Q: The target is Carrier domain-containing protein, with the sequence: MERNEVLEQLQGIFRSVLNEPELQLNFDMSTNDIDNWDSITNMTIISEIESRYGIHFKMRDIIKSKNVGDMCDVIIRNS

The starting nanobody, numbered sequentially rather than by an antibody scheme, is: QLQLVESGGGLVQAGGSLRLSCTASGSTYIMGWFRQGPGKEREFVAYIDVDDGYTYYADSVKGRFTISRDNAKNTLYLQMNSLKSEDTAVYYCAAFDSSRPGSLVWGKGTRVTVSS

Predicted complex (target, then binder):
Amino acid sequence: MERNEVLEQLQGIFRSVLNEPELQLNFDMSTNDIDNWDSITNMTIISEIESRYGIHFKMRDIIKSKNVGDMCDVIIRNS
Amino acid sequence: QLQLVESGGGLVQAGGSLRLSCTASGSTYIMGWFRQGPGKEREFVAYIDVDDGYTYYADSVKGRFTISRDNAKNTLYLQMNSLKSEDTAVYYCAAFDSSRPGSLVWGKGTRVTVSS
Repeated sequence: MERNEVLEQLQGIFRSVLNEPELQLNFDMSTNDIDNWDSITNMTIISEIESRYGIHFKMRDIIKSKNVGDMCDVIIRNS
Repeated sequence: QLQLVESGGGLVQAGGSLRLSCTASGSTYIMGWFRQGPGKEREFVAYIDVDDGYTYYADSVKGRFTISRDNAKNTLYLQMNSLKSEDTAVYYCAAFDSSRPGSLVWGKGTRVTVSS
């Protein structure tokens, strides 16, 4: 699975969970860049990713993920 | 379906201690505590990874709260020491269900009131 394909899928998840239908997601974005992205919505986003890809995140991977790009890489490694 | 039941909440004096429990009805891989104070949004308190025991705490509780787990009882604990009035909140247990990817489950909460 290509990194850009994962990014496009994450964009859909972020738009839905954060109620931001016009959000343009990029690899460098972090919680500091998106107002509605907090500890609660992050866990909801993680939940949706797990459901879509059929994977389980490790807490270390969640904590180490500093931006959207890191999240994409975790998904690819575990898919 | 995974169910989470919290207990151990109550009224406690500032400076005191309280231990919260959360028993899970099924297999989990990440568990944690969140809280919601009066007039505030729900906020993160602590996580534990069930598989390797890795823990992570919010800055506001580091050094005062300890998250732990009894694997045999499938029970999560939160030991709260040096309690402050700002710790007053409903405390919620949360967990990811190992049997269902992406199944994030919340408990109904247990109330903690810290009096001065």

A: Every structure and outcome here comes from a model's prediction of the interface, with nothing measured at the bench.

Q: What happens when the binder has G to P at position 102?

A: G102, in the CDR3 loop, hydrogen-bonds through its backbone to the target's S47 and E50. The mutant is far less likely to bind, by the model, so the starting design remains the baseline. No reliable binding arrangement emerges. Proline lacks a backbone NH and restricts the chain's shape, either of which could disrupt this loop's fit.

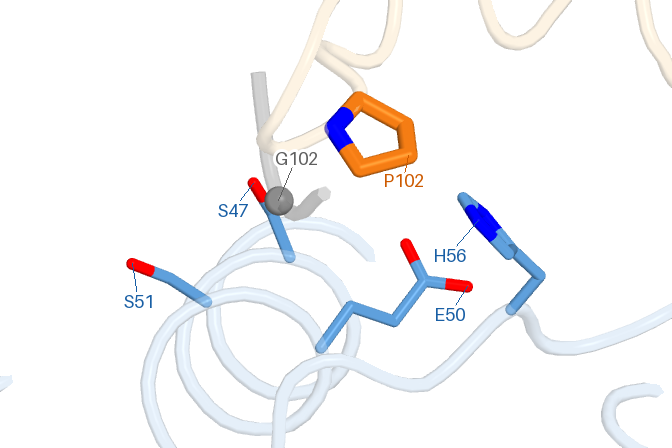
G to P at binder position 102, with the old residue in gray, the new in orange, and target S47, E50, S51 and H56 in blue. In every panel, a dashed line is a polar contact in that particular model; some don't hold up in repeat predictions, and the text doesn't count them.

Q: What about Y to G at position 47?

A: Y47, at the edge of CDR2, rests against the target's M43 and M59. By the model, this swap makes binding far more likely, and the mutant becomes the baseline. Glycine only grazes M59, so the gain comes despite lost contact. The tyrosine ring may crowd the two methionines, and removing it may let the surrounding surfaces settle together.

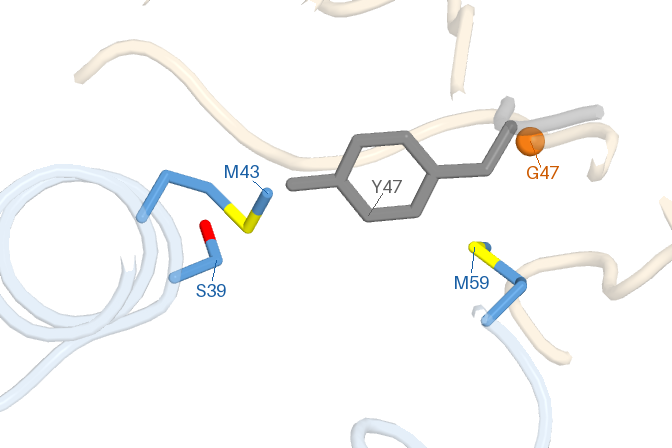
Y to G at binder position 47, beside target S39, M43 and M59.

Q: With G47 in place, how does L to A at position 104 fare?

A: L104, late in CDR3, lies against the target's M43. The model finds this mutant less likely to bind, so leucine stays. Alanine hardly reaches target M43 and S47. The binder's A94 and W106 pick up contact with M43, but its F96 and G102 lose hold of S47. A methyl group is probably too small to replace leucine's hydrophobic packing.

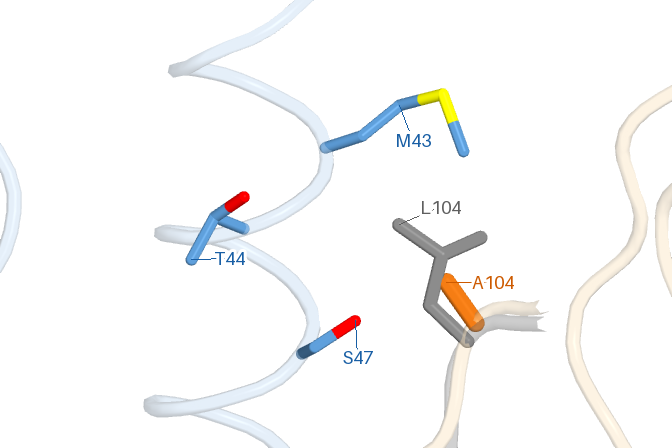
L to A at binder position 104, with target M43, T44 and S47.

Q: And D to M at position 49?

A: D49, in CDR2, touches the target's M59 and hydrogen-bonds to its backbone. Predicted binding becomes much less likely, and the swap is dropped. Methionine lies against target K58 and M59, and the binder's P101 gains contact with target E50, but the hydrogen bond is gone. Extra packing seems a poor substitute for that polar anchor.

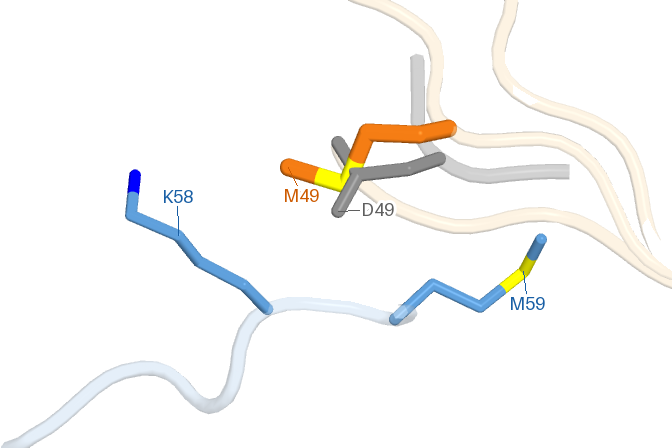
D to M at binder position 49, near target K58 and M59.

Q: What does G to D at position 102 do?

A: In this baseline, the G102 backbone hydrogen-bonds to the target's S47. The mutant is less likely to bind, by the model, and glycine is kept. Aspartate makes the same bond, so the contacts do not explain the drop. Taken with the proline result, it suggests that the loop benefits from glycine's small size or backbone freedom.

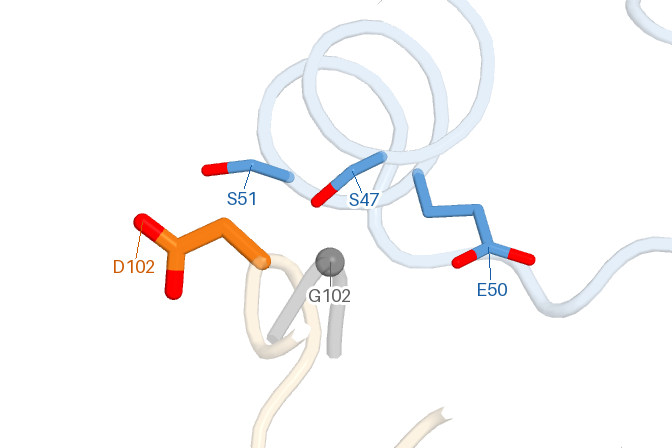
G to D at binder position 102, alongside target S47, E50 and S51.

Q: How about Y to R at position 54?

A: Y54, in CDR2, leans on the target's M59 and R60. Binding is less likely with arginine, according to the model, so the baseline stands. That packing disappears, and a positive charge now sits near the positive R60. Lost packing and repulsion plausibly outweigh the new contacts that binder F44, D49 and Y56 make with target I63, K58 and M59, respectively.

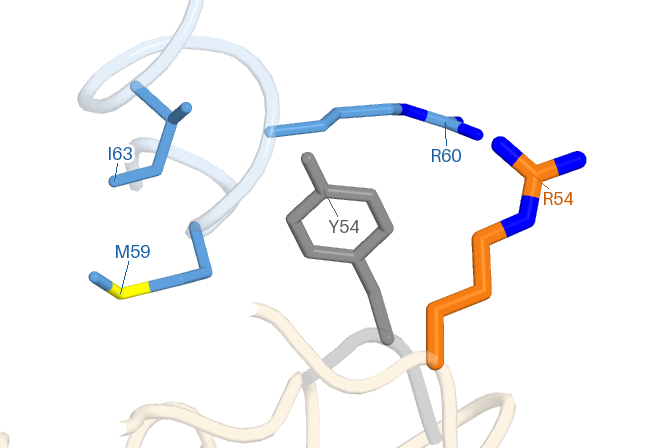
Y to R at binder position 54, with target M59, R60 and I63.

Q: What comes of D to Y at position 49?

A: D49 still sits against the target's M59, hydrogen-bonded to its backbone. The model rates this mutant far less likely to bind, and aspartate stays. The binder cannot be placed on the target with confidence, leaving no new contacts to interpret. Both methionine and tyrosine fare badly here, which points to a need for a short, polar hydrogen-bond acceptor.

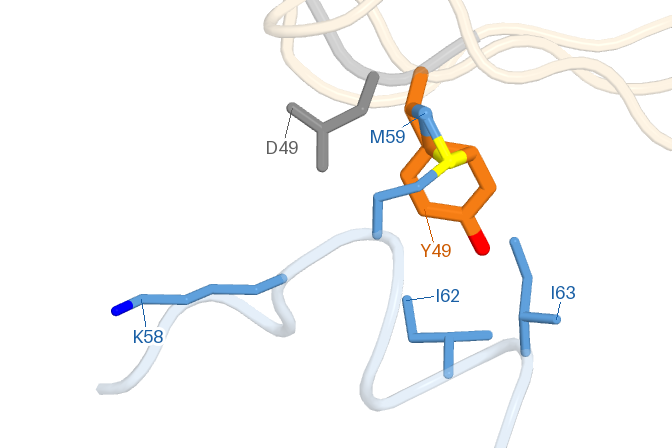
D to Y at binder position 49, with target K58, M59, I62 and I63.

Q: What is the effect of Y to H at position 29?

A: Y29, in CDR1, hydrogen-bonds to the target's E50 and presses against both E50 and H56. This mutant is more likely to bind, by the model, so H29 joins G47 in the baseline. Histidine keeps the hydrogen bond and the H56 contact but no longer presses on E50. The binder's P101 now meets E50, while its G102 loses the bond to target S47. The smaller ring may fit this polar patch more comfortably.

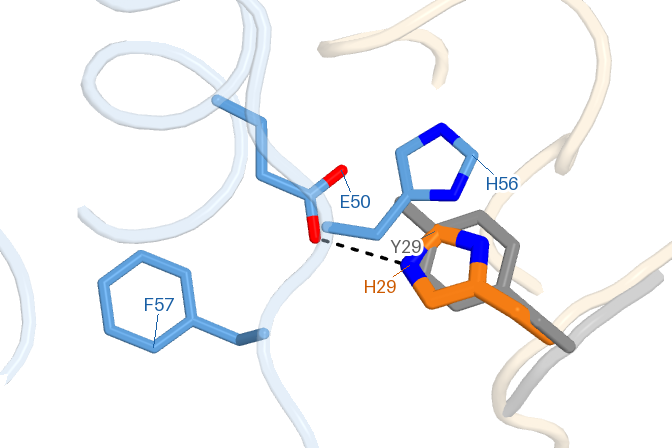
Y to H at binder position 29, beside target E50, H56 and F57.

Q: And S to R at position 98?

A: S98, in CDR3, forms a backbone hydrogen bond with the target's H56. The predicted likelihood of binding is about the same, and serine is retained. Arginine preserves that bond, while binder G102 regains its bond to target S47 and binder P101 parts from target E50. A contact made through the backbone probably depends little on the side chain.

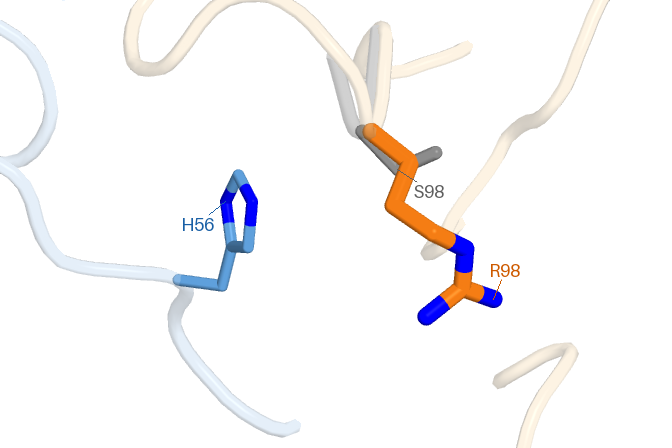
S to R at binder position 98, near target H56.

Q: What happens with L to D at position 104?

A: L104 makes hydrophobic contact with the target's M43. By the model, the mutant is far less likely to bind, so it is set aside. Aspartate still touches M43 and adds a hydrogen bond to target T44. Elsewhere in the loop, S98 loses its bond to target H56, and P101 trades target G54 and H56 for S51. A charge beside methionine is probably unfavorable, and the alanine result also suggests a need for nonpolar bulk.

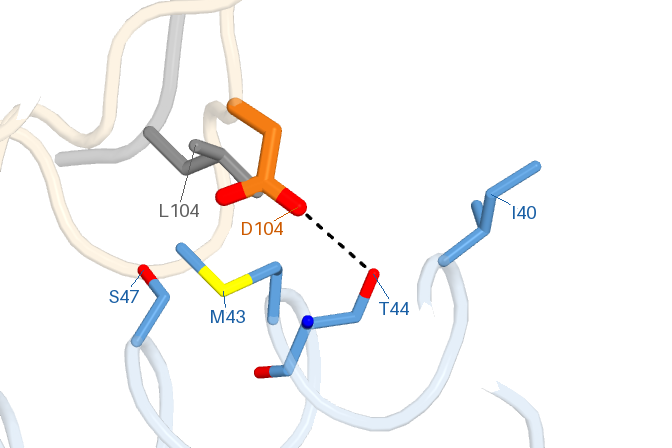
L to D at binder position 104, with target I40, M43, T44 and S47.

Q: How does S to N at position 103 turn out?

A: S103 sits in CDR3 without any consistent contact with the target. The swap makes binding more likely in the model, and N103 is carried forward with H29 and G47. Asparagine has no lasting target contact either, so the contacts leave the gain unexplained. An effect on the loop's shape is one possibility.

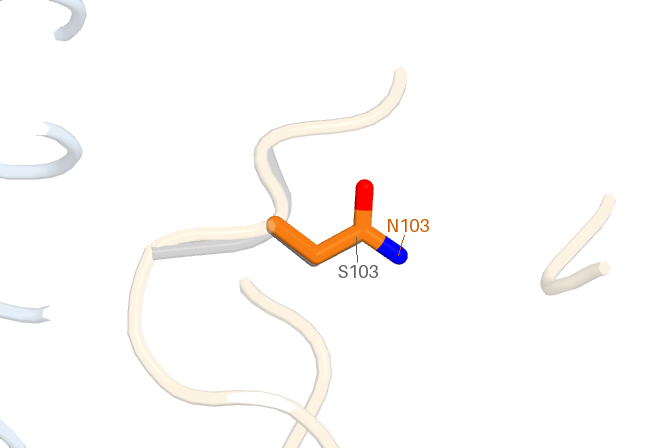
S to N at binder position 103, with no target residue close enough to be drawn.

Q: What about I to V at position 30?

A: I30, in CDR1, rests on the target's M59. The mutant is about as likely to bind as the baseline, by the model, and isoleucine stays. Valine still reaches M59, while the binder's G102 gains a backbone bond to target S47 and its L104 also meets that serine. The site appears to tolerate a slightly smaller branched side chain.

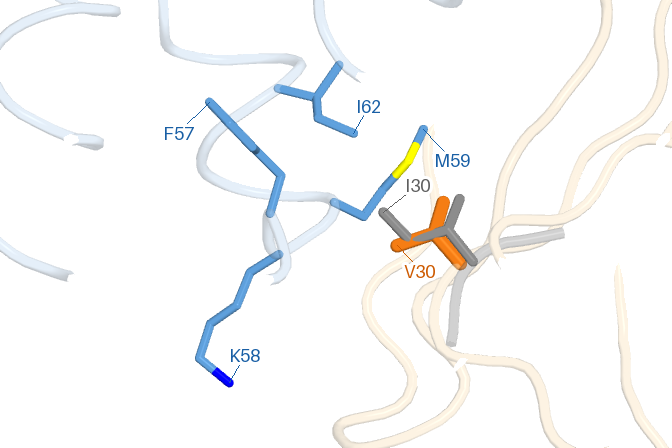
I to V at binder position 30, alongside target F57, K58, M59 and I62.

Q: What does P to I at position 101 do?

A: P101, in CDR3, lies across the target's E50, G54 and H56. The model sees little change in the likelihood of binding, so proline remains. Isoleucine covers the same residues. The binder's S98 and G102 lose their backbone bonds to target H56 and E50, while its Y54 gains contact with target I63. Nonpolar coverage may matter more here than proline's rigid ring.

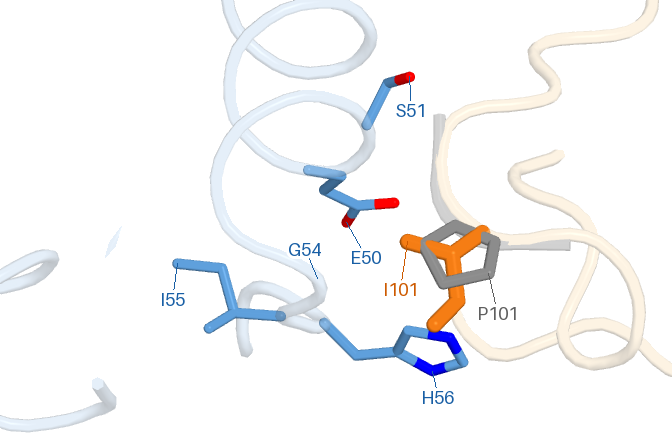
P to I at binder position 101, with target E50, S51, G54, I55 and H56.

Q: And H to Y at position 29?

A: In the current baseline, H29 hydrogen-bonds to the target's E50, H56 and F57 backbone, and also rests against H56. Restoring tyrosine leaves the design less likely to bind, by the model, so histidine is kept. Tyrosine bonds to E50 and touches E50 and H56, but lacks the other hydrogen bonds. Binder Y54 gains contact with target I63, and binder G102 bonds to target S47. As before, the larger ring seems the poorer fit.

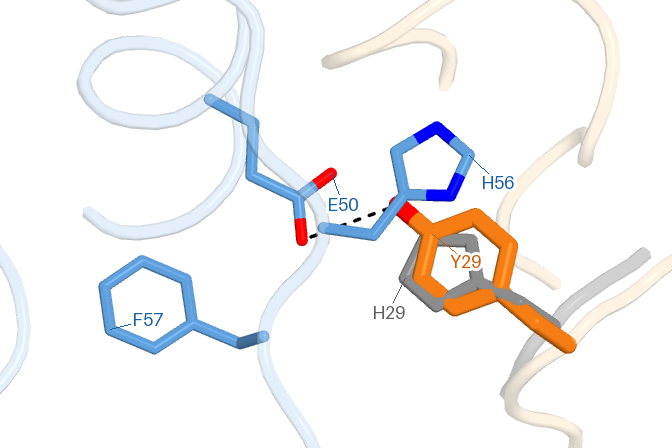
H to Y at binder position 29, near target E50, H56 and F57.

Q: What comes of G to Y at position 47?

A: G47 only brushes the target's M59. The model makes this mutant much less likely to bind, and glycine stays. Tyrosine again lies against target M43 and M59, and binder G102 gains a backbone bond to target S47. The preference for glycine thus holds with H29 and N103 present, supporting the idea that the methionines need room.

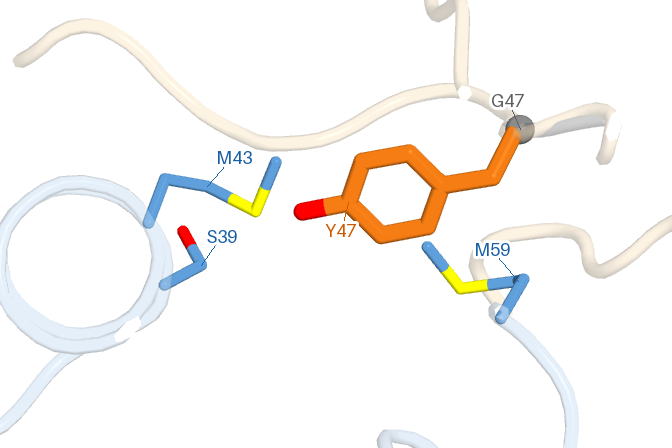
G to Y at binder position 47, with target S39, M43 and M59.

Q: How does H to R at position 29 fare?

A: H29 lies against the target's H56 and bonds to it, to E50 and to the F57 backbone. Binding is about equally likely in the prediction, so the baseline is unchanged. Arginine keeps the H56 and F57 interactions and forms a salt bridge with E50. The binder's P101 and G102 also gain backbone bonds to target S51 and S47. The cost of ordering and desolvating a long, charged side chain may offset these additions.

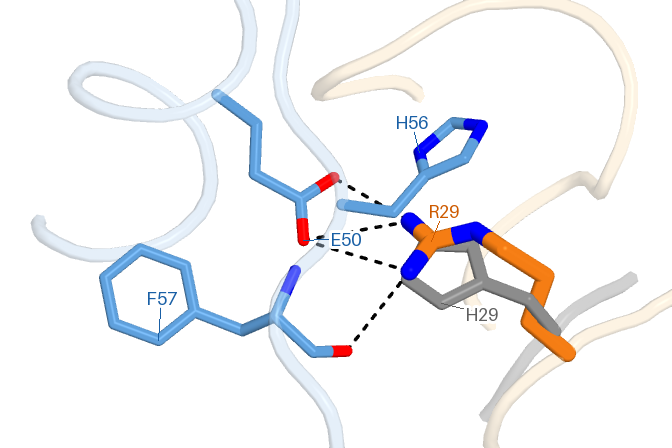
H to R at binder position 29, beside target E50, H56 and F57.

Q: What about H to Q at position 29?

A: Histidine again starts with hydrogen bonds to the target's E50, H56 and F57, plus its packing against H56. By the model, the likelihood of binding hardly moves, and H29 is retained. Glutamine keeps only the packing, while binder G102 gains a backbone bond to target S47. Histidine's hydrogen bonds therefore look dispensable. What histidine, arginine and glutamine share is a polar side chain that reaches H56 without tyrosine's broad ring, which may be what counts.

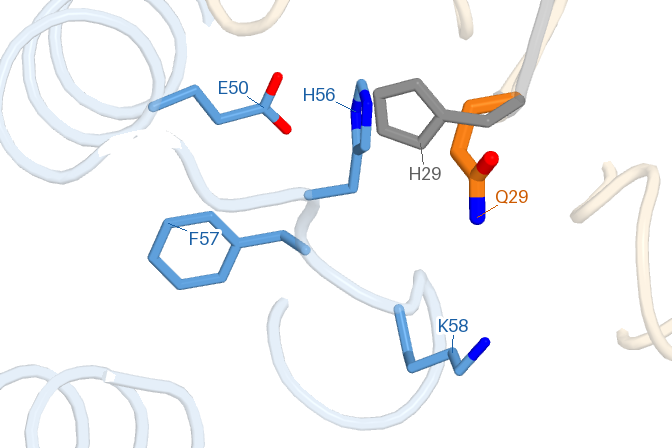
H to Q at binder position 29, with target E50, H56, F57 and K58.

Q: What happens with F to W at position 96?

A: F96, in CDR3, sits on a target helix, touching M43, I46, S47 and E50. The mutant is far less likely to bind, according to the model, so phenylalanine stays. Tryptophan keeps those contacts except S47. Binder P101 loses target G54, and the backbone bond from binder G102 moves from E50 to S47. The larger ring probably pushes the loop out of its close fit.

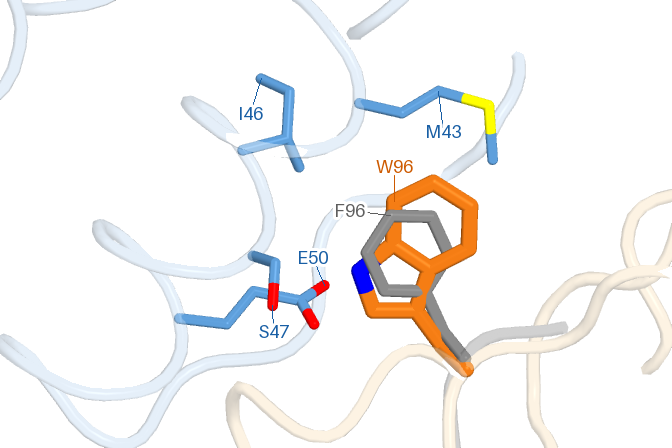
F to W at binder position 96, alongside target M43, I46, S47 and E50.

Q: And I to F at position 30?

A: I30 contacts the target's M59. In the model, binding becomes far less likely, and the swap is not kept. Phenylalanine reaches both target M43 and M59. Binder D51 gains a salt bridge with target K58, binder Y56 meets M59, and binder G102 bonds to target S47. These added contacts do not explain the drop. Since valine is tolerated, crowding near the methionines is a reasonable guess.

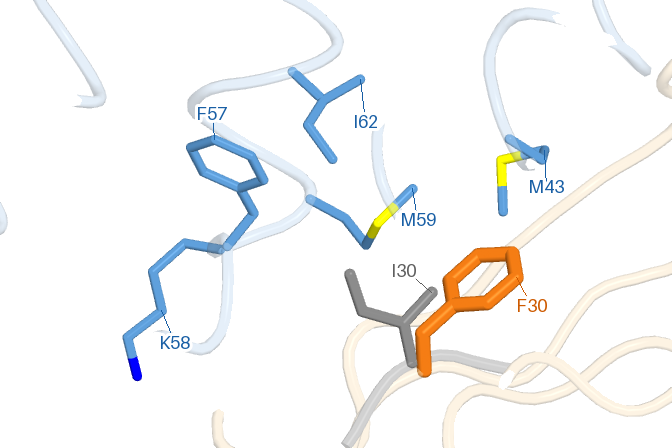
I to F at binder position 30, with target M43, F57, K58, M59 and I62.

Q: Which design comes out best overall?

A: It carries Y to H at position 29, Y to G at position 47 and S to N at position 103. By the model, it is far more likely to bind than the starting nanobody, and its interface is predicted with confidence.

Its sequence is: QLQLVESGGGLVQAGGSLRLSCTASGSTHIMGWFRQGPGKEREFVAGIDVDDGYTYYADSVKGRFTISRDNAKNTLYLQMNSLKSEDTAVYYCAAFDSSRPGNLVWGKGTRVTVSS

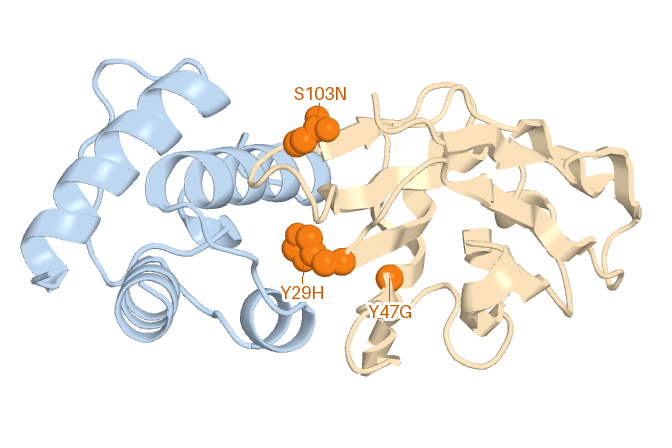
The whole final complex, with the target in pale blue, the binder in pale orange and the side chains that differ from the start as orange spheres.

Q: What does this target want from a binder?

A: The predictions favor well-sized hydrophobic side chains around the target's M43 and M59. On the binder, that means phenylalanine at 96, leucine at 104, isoleucine or valine at 30, and tyrosine at 54, with glycine leaving space at 47. Binder F34, R42 and W106 also meet target I40, while binder F44 and Y56 meet target M59 and I63, though no swap tests their importance.

At the polar contacts, the model prefers aspartate at binder position 49, bonded to the target's M59 backbone, and glycine at 102, whose backbone lies by target S47 and E50. Beside target H56, binder position 29 accepts histidine, arginine or glutamine, 98 accepts serine or arginine, and 101 accepts proline or isoleucine. Asparagine is favored over serine at 103, for no reason evident in the contacts.

The predictions argue against tyrosine at binder positions 29 and 47, phenylalanine at 30, tryptophan at 96, and methionine or tyrosine at 49. They also disfavor proline or aspartate at 102, alanine or aspartate at 104, and arginine at 54, next to the target's R60. Across this surface, they favor side chains that suit the available space over those that simply add contacts.